Designing a nanobody against a Sphingobium DUF3168 domain-containing protein

The site on this Sphingobium DUF3168 domain-containing protein is largely beta strand, with aromatic and aliphatic side chains lying among charged ones, mostly acids. The problem is to cover the greasy parts without stripping water from charges that then have no partner.

Target sequence: MIHHAAPIGRPGPGLPARRSADPLPQLLRQLAARAGDACLFDHVASRPWCSAMFQGRRHAITLRLEGADTGARADALTTGLPDMEWSLSGHFVADMVVDERLDRADGVTLILSALTIEDW

Starting nanobody: QVKLQQSGGGLVQPGGSLRLSCAASESISGFNIYGWYRQAPGNQRELVATIIKRDRTRYADSVKGRFTISRDNAKNTVYLQMNNLEPGDTAVYYCNLEEIDRHAGEPDYWGQGTQVTVSS

Predicted complex (target, then binder):
Amino acid sequence: MIHHAAPIGRPGPGLPARRSADPLPQLLRQLAARAGDACLFDHVASRPWCSAMFQGRRHAITLRLEGADTGARADALTTGLPDMEWSLSGHFVADMVVDERLDRADGVTLILSALTIEDW
Amino acid sequence: QVKLQQSGGGLVQPGGSLRLSCAASESISGFNIYGWYRQAPGNQRELVATIIKRDRTRYADSVKGRFTISRDNAKNTVYLQMNNLEPGDTAVYYCNLEEIDRHAGEPDYWGQGTQVTVSS
Repeated sequence: MIHHAAPIGRPGPGLPARRSADPLPQLLRQLAARAGDACLFDHVASRPWCSAMFQGRRHAITLRLEGADTGARADALTTGLPDMEWSLSGHFVADMVVDERLDRADGVTLILSALTIEDW
Repeated sequence: QVKLQQSGGGLVQPGGSLRLSCAASESISGFNIYGWYRQAPGNQRELVATIIKRDRTRYADSVKGRFTISRDNAKNTVYLQMNNLEPGDTAVYYCNLEEIDRHAGEPDYWGQGTQVTVSS
């Protein structure tokens, strides 16, 4: 009788070999499109993630909104964020959340976390 | 620590049906990946079916249209309905539950395995 508390035989990155475009630039472009004008990415980092069945990446994204209507734009960008659909080539977004929102007189900063998973 | 108890396997003739169950010792609502794997003698463990966050399901090509994964959060149970079984489906089947989170190192959990034998 086998009881498995930890993953065994996890697929490695690139198996089966996929020639997919990098998911992070695709995600950033879609975030910027939703954010509107005067959007800056102050910090962007990605690291490998895997599970027993899946390979992917975790992303930390700091997005700064400047200019007009930053509060309303932040609301539009973040309302229902975990349920939003994203169009990534060769990947899908399994999780996307707002970790922190900082409203200041000169704009809004959003700290976001995302998990992207390679299609299988 | 979550314990997973599997049931529902056995011997069945080709064309028959079985339903596998994987009951968790506590709530499964905190998990975002629910999966079934199988391993035949001499082979590597392979994906059969998975539910990924927001009830997105995916299946191995060899079982599409014949197998259905589902879950019942009220019963803390994941199911695999197997229809039109073939001798090539003979294997030990394992359930796996994983969390998706923003940090590496989260554990996953495996059931003890249940034998499915498809033979005349």

All structures and binding outcomes here are predictions from modeled interfaces, not measurements. Numbering runs sequentially along each chain, with no antibody scheme. Each mutant is built on the best design so far, initially the starting nanobody, which has no reliable docked position.

1. F31L: the predicted effect on binding is favorable. The binder now settles into a defined pose, with its CDR1 residue L31 against target A94. Leucine may fit this spot better than a bulky ring, though there is no dependable earlier pose to compare. The mutation is kept.

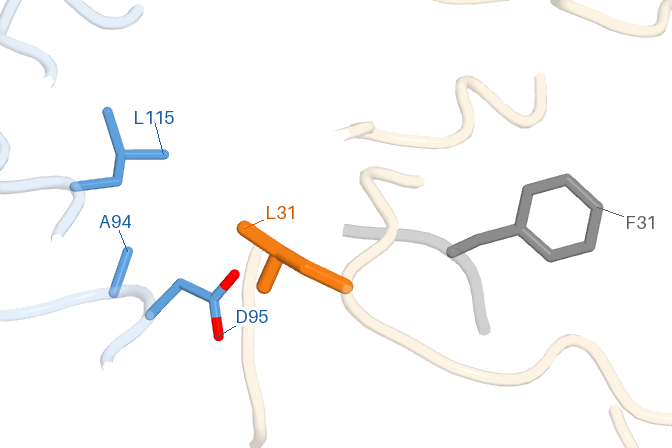
F31L near target A94, D95 and L115, with the old binder overlaid on the new pose; the old side chain is gray, the new one orange and the target blue. These views use one predicted model apiece and draw its polar contacts as dashes; some don't hold up in repeat predictions, and the text doesn't count them.

2. The R56I mutant shows essentially unchanged predicted binding. In CDR2, arginine lies against target F92 and forms a salt bridge with target D119, whereas isoleucine touches target F54 and F92. The added hydrophobic contact may offset the lost charge pair and the packing lost at binder L31 and I52. R56 stays.

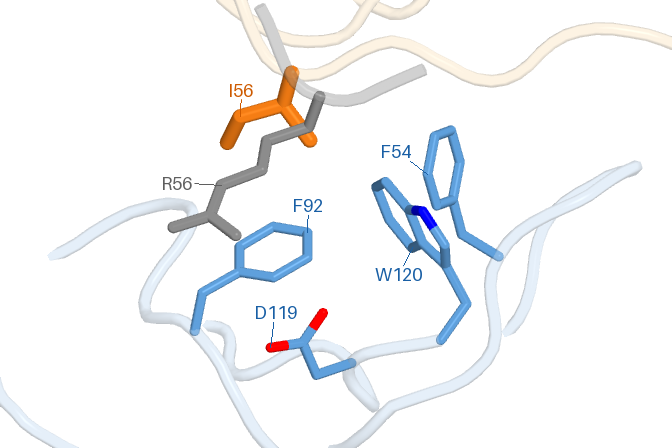
R56I with target F54, F92, D119 and W120.

3. Judged against the best design so far, I52M+K53Y makes no real difference to modeled binding. Binder I52 touches target F54 and F92, while methionine keeps only F92. Binder K53 contacts target F92 and A94 and hydrogen-bonds to the V93 backbone; tyrosine finds no lasting partner. The pose shifts, bringing framework L47 onto target F54 and W120, which may compensate. Neither mutation is kept.

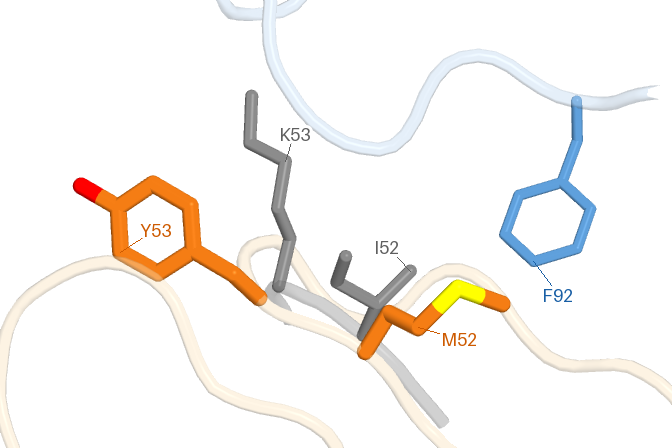
I52M+K53Y near target F92, with the old binder overlaid on the new pose.

4. Once L31K+I52V is made, the binder is expected to grip about as tightly as the best design so far. Binder K31 trades leucine's contact with target A94 for a salt bridge to D95, and the shorter V52 leaves target F54 and F92 for A94. The pose moves and binder K53 loses its backbone hydrogen bond, so gains and losses seem to cancel. Both are dropped.

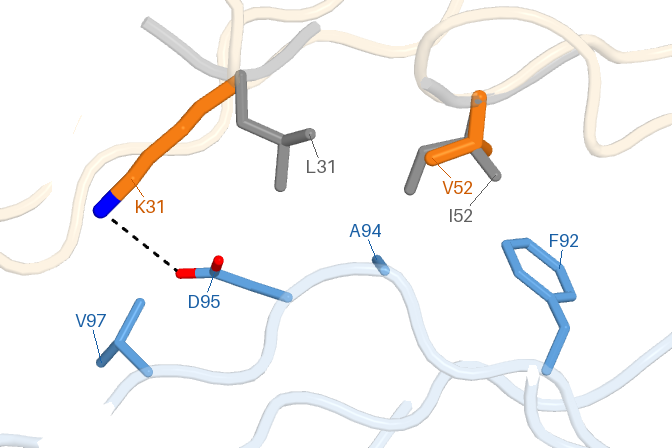
L31K+I52V with target F92, A94, D95 and V97, the old binder overlaid on the new pose.

5. With I52A+I100E, the predicted binding ranks far below the best design so far. No credible pose remains. Alanine probably cannot cover target F54 and F92 as binder I52 does, and glutamate puts a charge where CDR3 residue I100 grazes target W49, R58 and L115. Either could be responsible, and both are discarded.

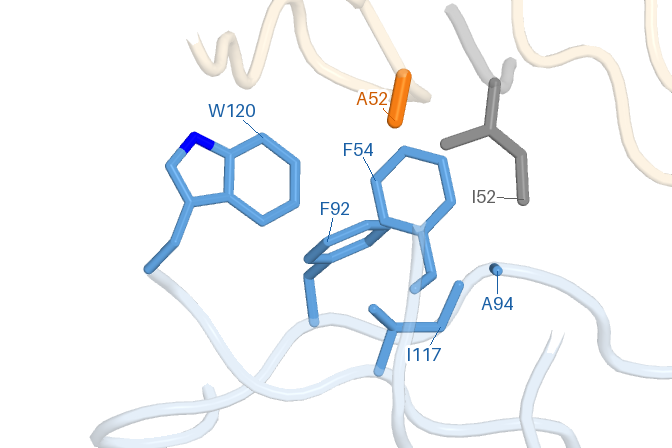
I52A with target F54, F92, A94, I117 and W120.

6. K53R+R54F: the predicted effect is strongly favorable. Binder R53 replaces lysine's contacts with hydrogen bonds to the backbone of target P82 and A94, plus a salt bridge to D95. Arginine's broad guanidinium group suits several acceptors at once. Next door, binder R54 has no stable partner, but phenylalanine reaches target F92. Both are carried forward, with the credit unresolved between them.

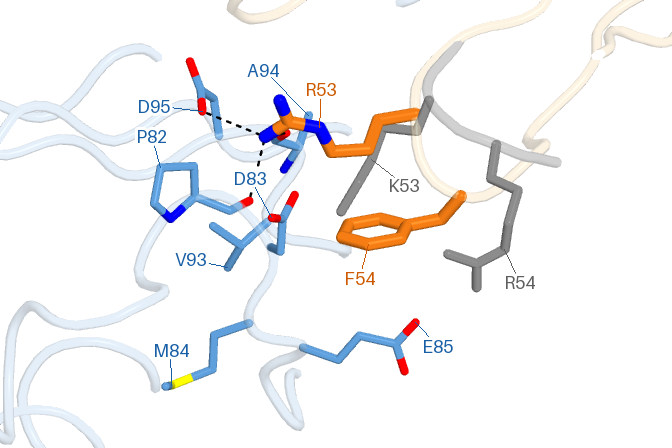
K53R+R54F with target P82, D83, M84, E85, V93, A94 and D95.

7. The L31F+E106N mutant shows sharply reduced predicted binding. Binder L31 rests on target A94 and D95, and the restored phenylalanine makes no consistent contact. In CDR3, N106 hydrogen-bonds to target W49 and R58 but lacks glutamate's salt bridge to R58. The result agrees with the first mutant's preference for leucine, although the second mutation could contribute. Neither is kept.

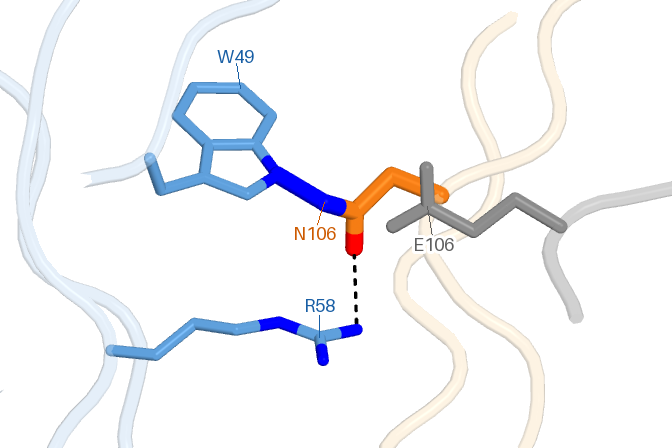
E106N with target W49 and R58.

8. Against the best design so far, F54V+E106D greatly diminishes modeled binding. Binder D106 retains glutamate's hydrogen bond to target W49 and salt bridge to target R58. Valine, however, loses the ring's contact with target F92, and binder R53 lets go of the target P82 backbone. That makes position 54 the likelier cause. Both are dropped.

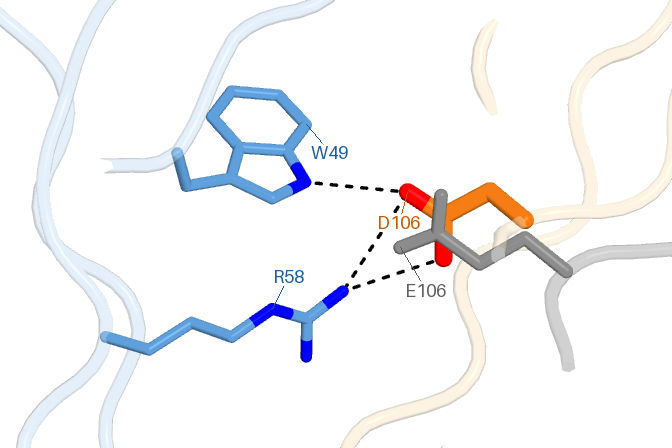
E106D with target W49 and R58.

9. Once Y59R+E99Q is made, the binder is predicted to grip more tightly than the best design so far. Binder position 59 only brushes target M53 before and after, and CDR3 position 99 has no regular partner either way. Binder E106 even loses its bonds to target W49 and R58. The contacts don't explain the gain, though a more positive binder might suit this acidic site. Both mutations are kept.

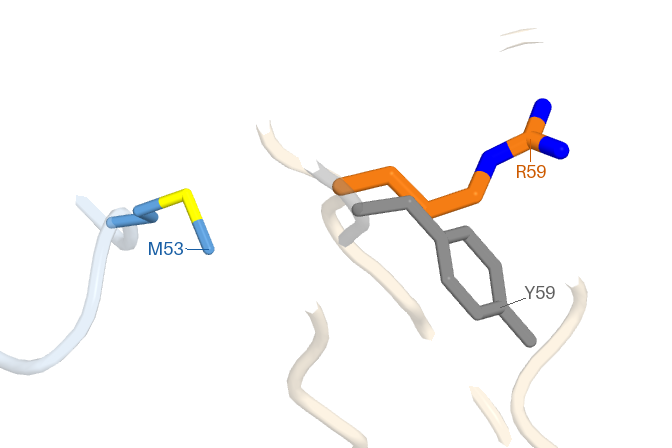
Y59R beside target M53.

10. With L31I+R53Q, the binder likely ranks far below the best design so far. The model no longer places it reliably. Neutral glutamine cannot reproduce binder R53's salt bridge to target D95 and may miss its backbone partners, while beta-branched isoleucine may sit differently from leucine against target A94 and D95. Neither is adopted.

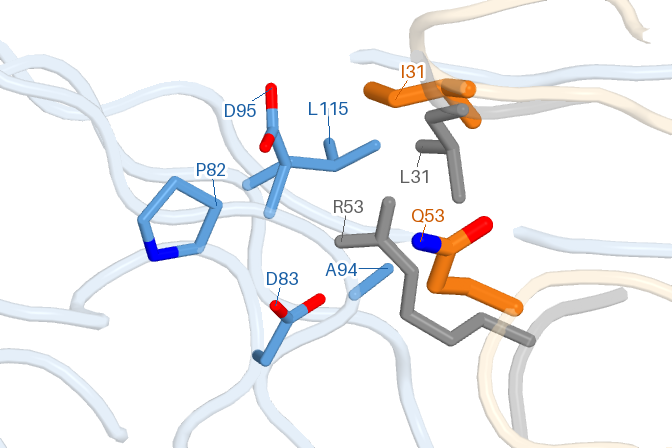
L31I+R53Q with target P82, D83, A94, D95 and L115.

11. T50S+D101G: the predicted effect is favorable. In CDR2, serine keeps threonine's hydrogen bond to the target A52 backbone but gives up packing against target A52 and F54. In CDR3, glycine removes a salt bridge to target R58, along with a negative charge close to target D95. Relieving that repulsion may help, as may a regained hydrogen bond from binder R58 to the target M53 backbone. Both are carried forward.

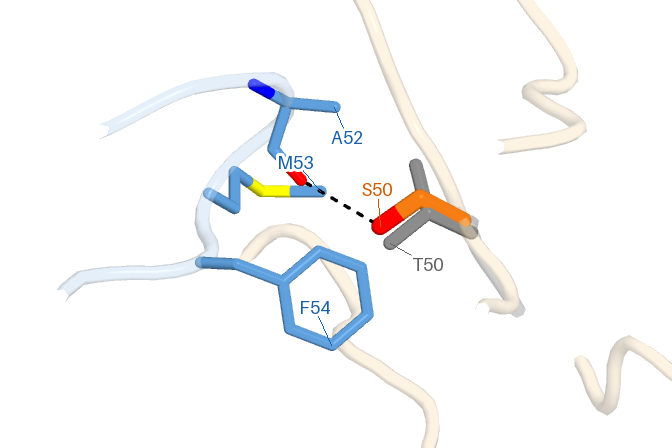
T50S with target A52, M53 and F54.

12. The F54K+R102H mutant shows reduced predicted binding. Binder F54 by now lies against target D83, E85 and F92, and lysine holds none of them despite the nearby acids. In CDR3, H102 swaps arginine's packing on target V97 for a hydrogen bond to target D99. Binder R53 also loses its links to target P82 and D95, suggesting that the neighboring ring helps position it. Both are dropped.

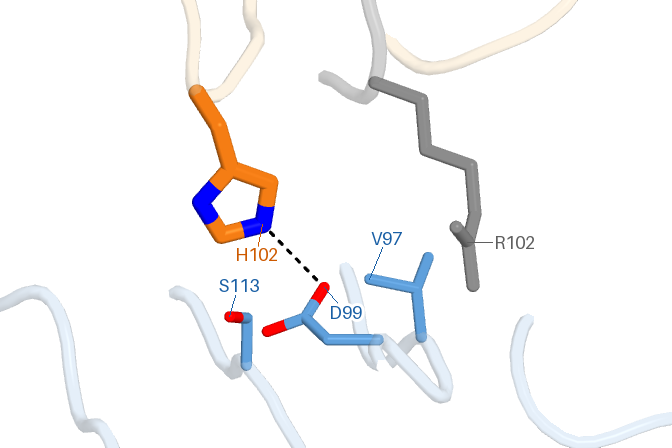
R102H with target V97, D99 and S113, the old binder overlaid on the new pose.

13. Compared with the best design so far, S50Q+R53P severely weakens modeled binding. No trustworthy pose emerges. Proline has none of the donors that binder R53 offers target P82, A94 and D95, and it constrains the loop. Glutamine may also be too long for serine's bond to the target A52 backbone. Neither is kept.

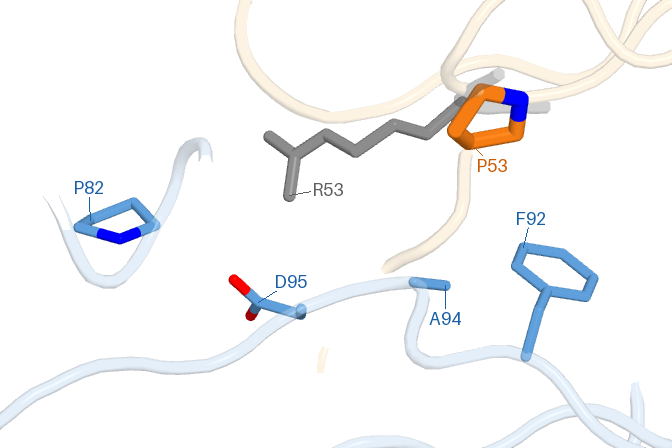
R53P with target P82, F92, A94 and D95.

14. Once S50T+F54G is made, the expected grip is far looser than that of the best design so far. Binder T50 touches target M53 instead of hydrogen-bonding to A52. Glycine abandons target D83, E85 and F92, and binder R53 again loses its salt bridge. Since threonine appears in earlier well-ranked designs, the missing ring is the stronger suspect. Both are discarded.

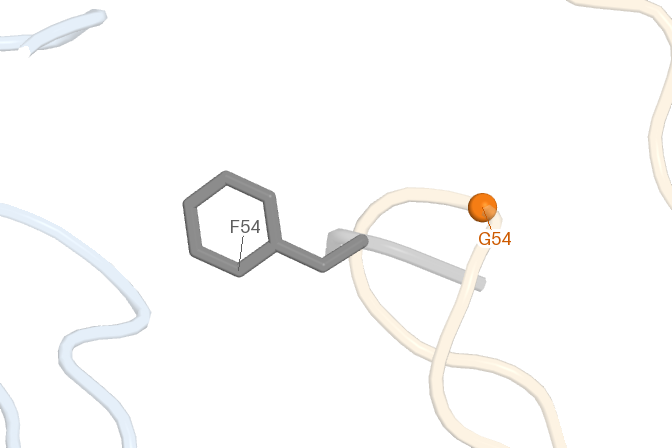
F54G, with the old binder overlaid on the new pose and no target residue near enough to draw.

15. With I51V+I100Y, predicted binding falls far below the best design so far. Binder position 51 skims target F54 with either residue. Binder I100 packs against target W49 and makes a backbone hydrogen bond to target R58; tyrosine loses that bond while spreading over target W49, R58, D95 and L115. Binder S50 loses its hydrogen bond too, so the larger ring may disturb the fit. Neither is kept.

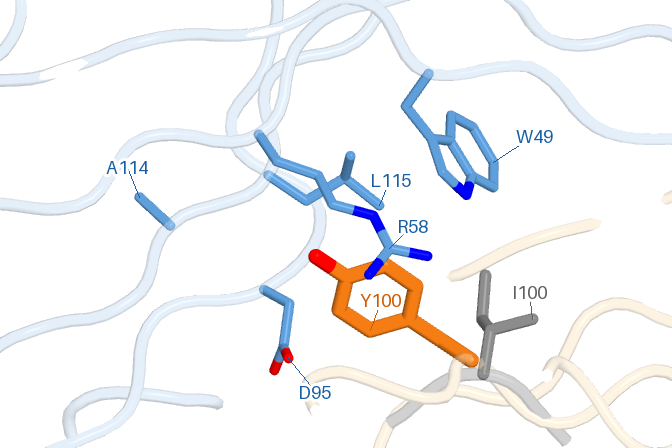
I100Y with target W49, R58, D95, A114 and L115.

16. S50I+R53W: the predicted effect is strongly unfavorable. The pose shifts, and binder I50 lies against target F54, F92 and W120 instead of bonding to the A52 backbone. Tryptophan keeps only arginine's packing on target P82. The new hydrophobic contacts apparently cannot replace the lost polar ones, and both mutations are dropped.

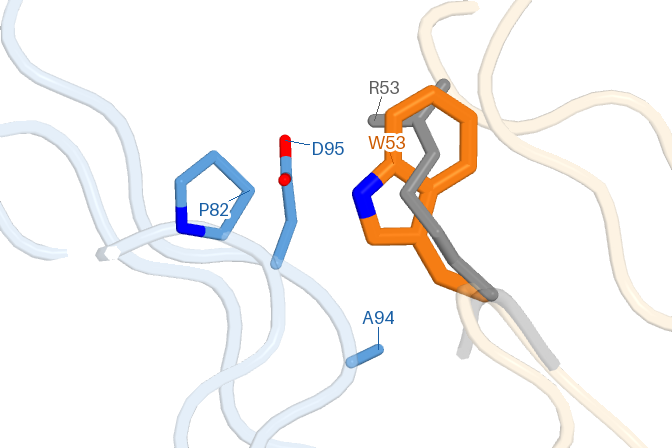
R53W with target P82, A94 and D95, the old binder overlaid on the new pose.

17. The R53L+R56M mutant shows greatly reduced predicted binding. Both new side chains touch target F92, but the salt bridges to target D95 and D119 disappear, as do binder R53's backbone bonds. Binder F54 also leaves target D83 and E85. Because R56I is tolerated earlier, position 53 probably matters more. Neither is adopted.

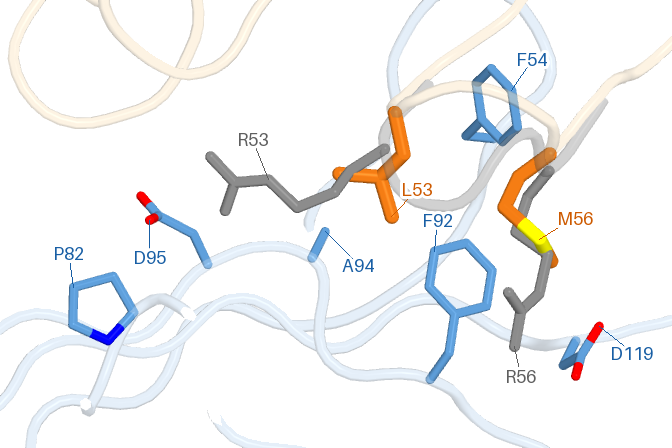
R53L+R56M with target F54, P82, F92, A94, D95 and D119.

The best design overall is mutant 11, which carries F31L+T50S+K53R+R54F+Y59R+E99Q+D101G. It has a confidently modeled interface and is predicted to bind far better than the start.

Final nanobody: QVKLQQSGGGLVQPGGSLRLSCAASESISGLNIYGWYRQAPGNQRELVASIIRFDRTRRADSVKGRFTISRDNAKNTVYLQMNNLEPGDTAVYYCNLEQIGRHAGEPDYWGQGTQVTVSS

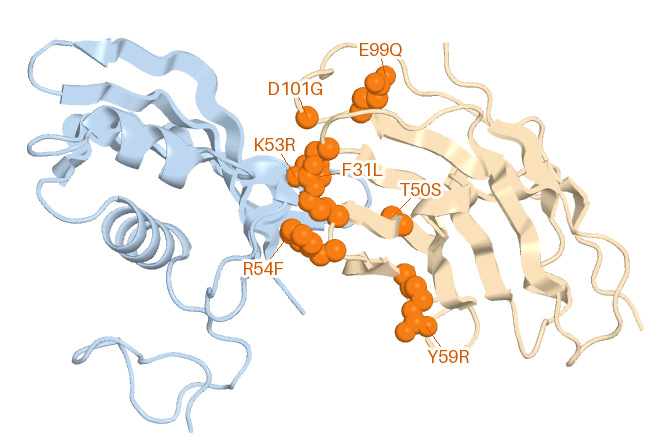
The final complex, with the target pale blue, the binder pale orange and side chains that differ from the start as orange spheres.

The predictions favor an interface centered on CDR2: arginine at binder 53 for target D95 and the P82 and A94 backbone, phenylalanine at 54 against target D83, E85 and F92, and a sizable hydrophobic residue at 52 over target F54 and F92. A small hydroxyl at binder 50 suits the target A52 backbone. Around that core, they favor leucine at binder 31, the only gain isolated by a single mutation, and isoleucine at 100 against target W49. Binder I33, L47 and R58 also cover the target's A52 to F54 stretch, but go untested. Position 56 seems to accept either a salt bridge or hydrophobic packing.

The models argue against removing R53's charge and donors, replacing the ring at binder 54, or putting phenylalanine at 31. More tentatively, they disfavor bulk at 50 or 100 and an acid at 101 beside target D95. Most of this evidence comes from paired mutations, so the role of each position remains an inference.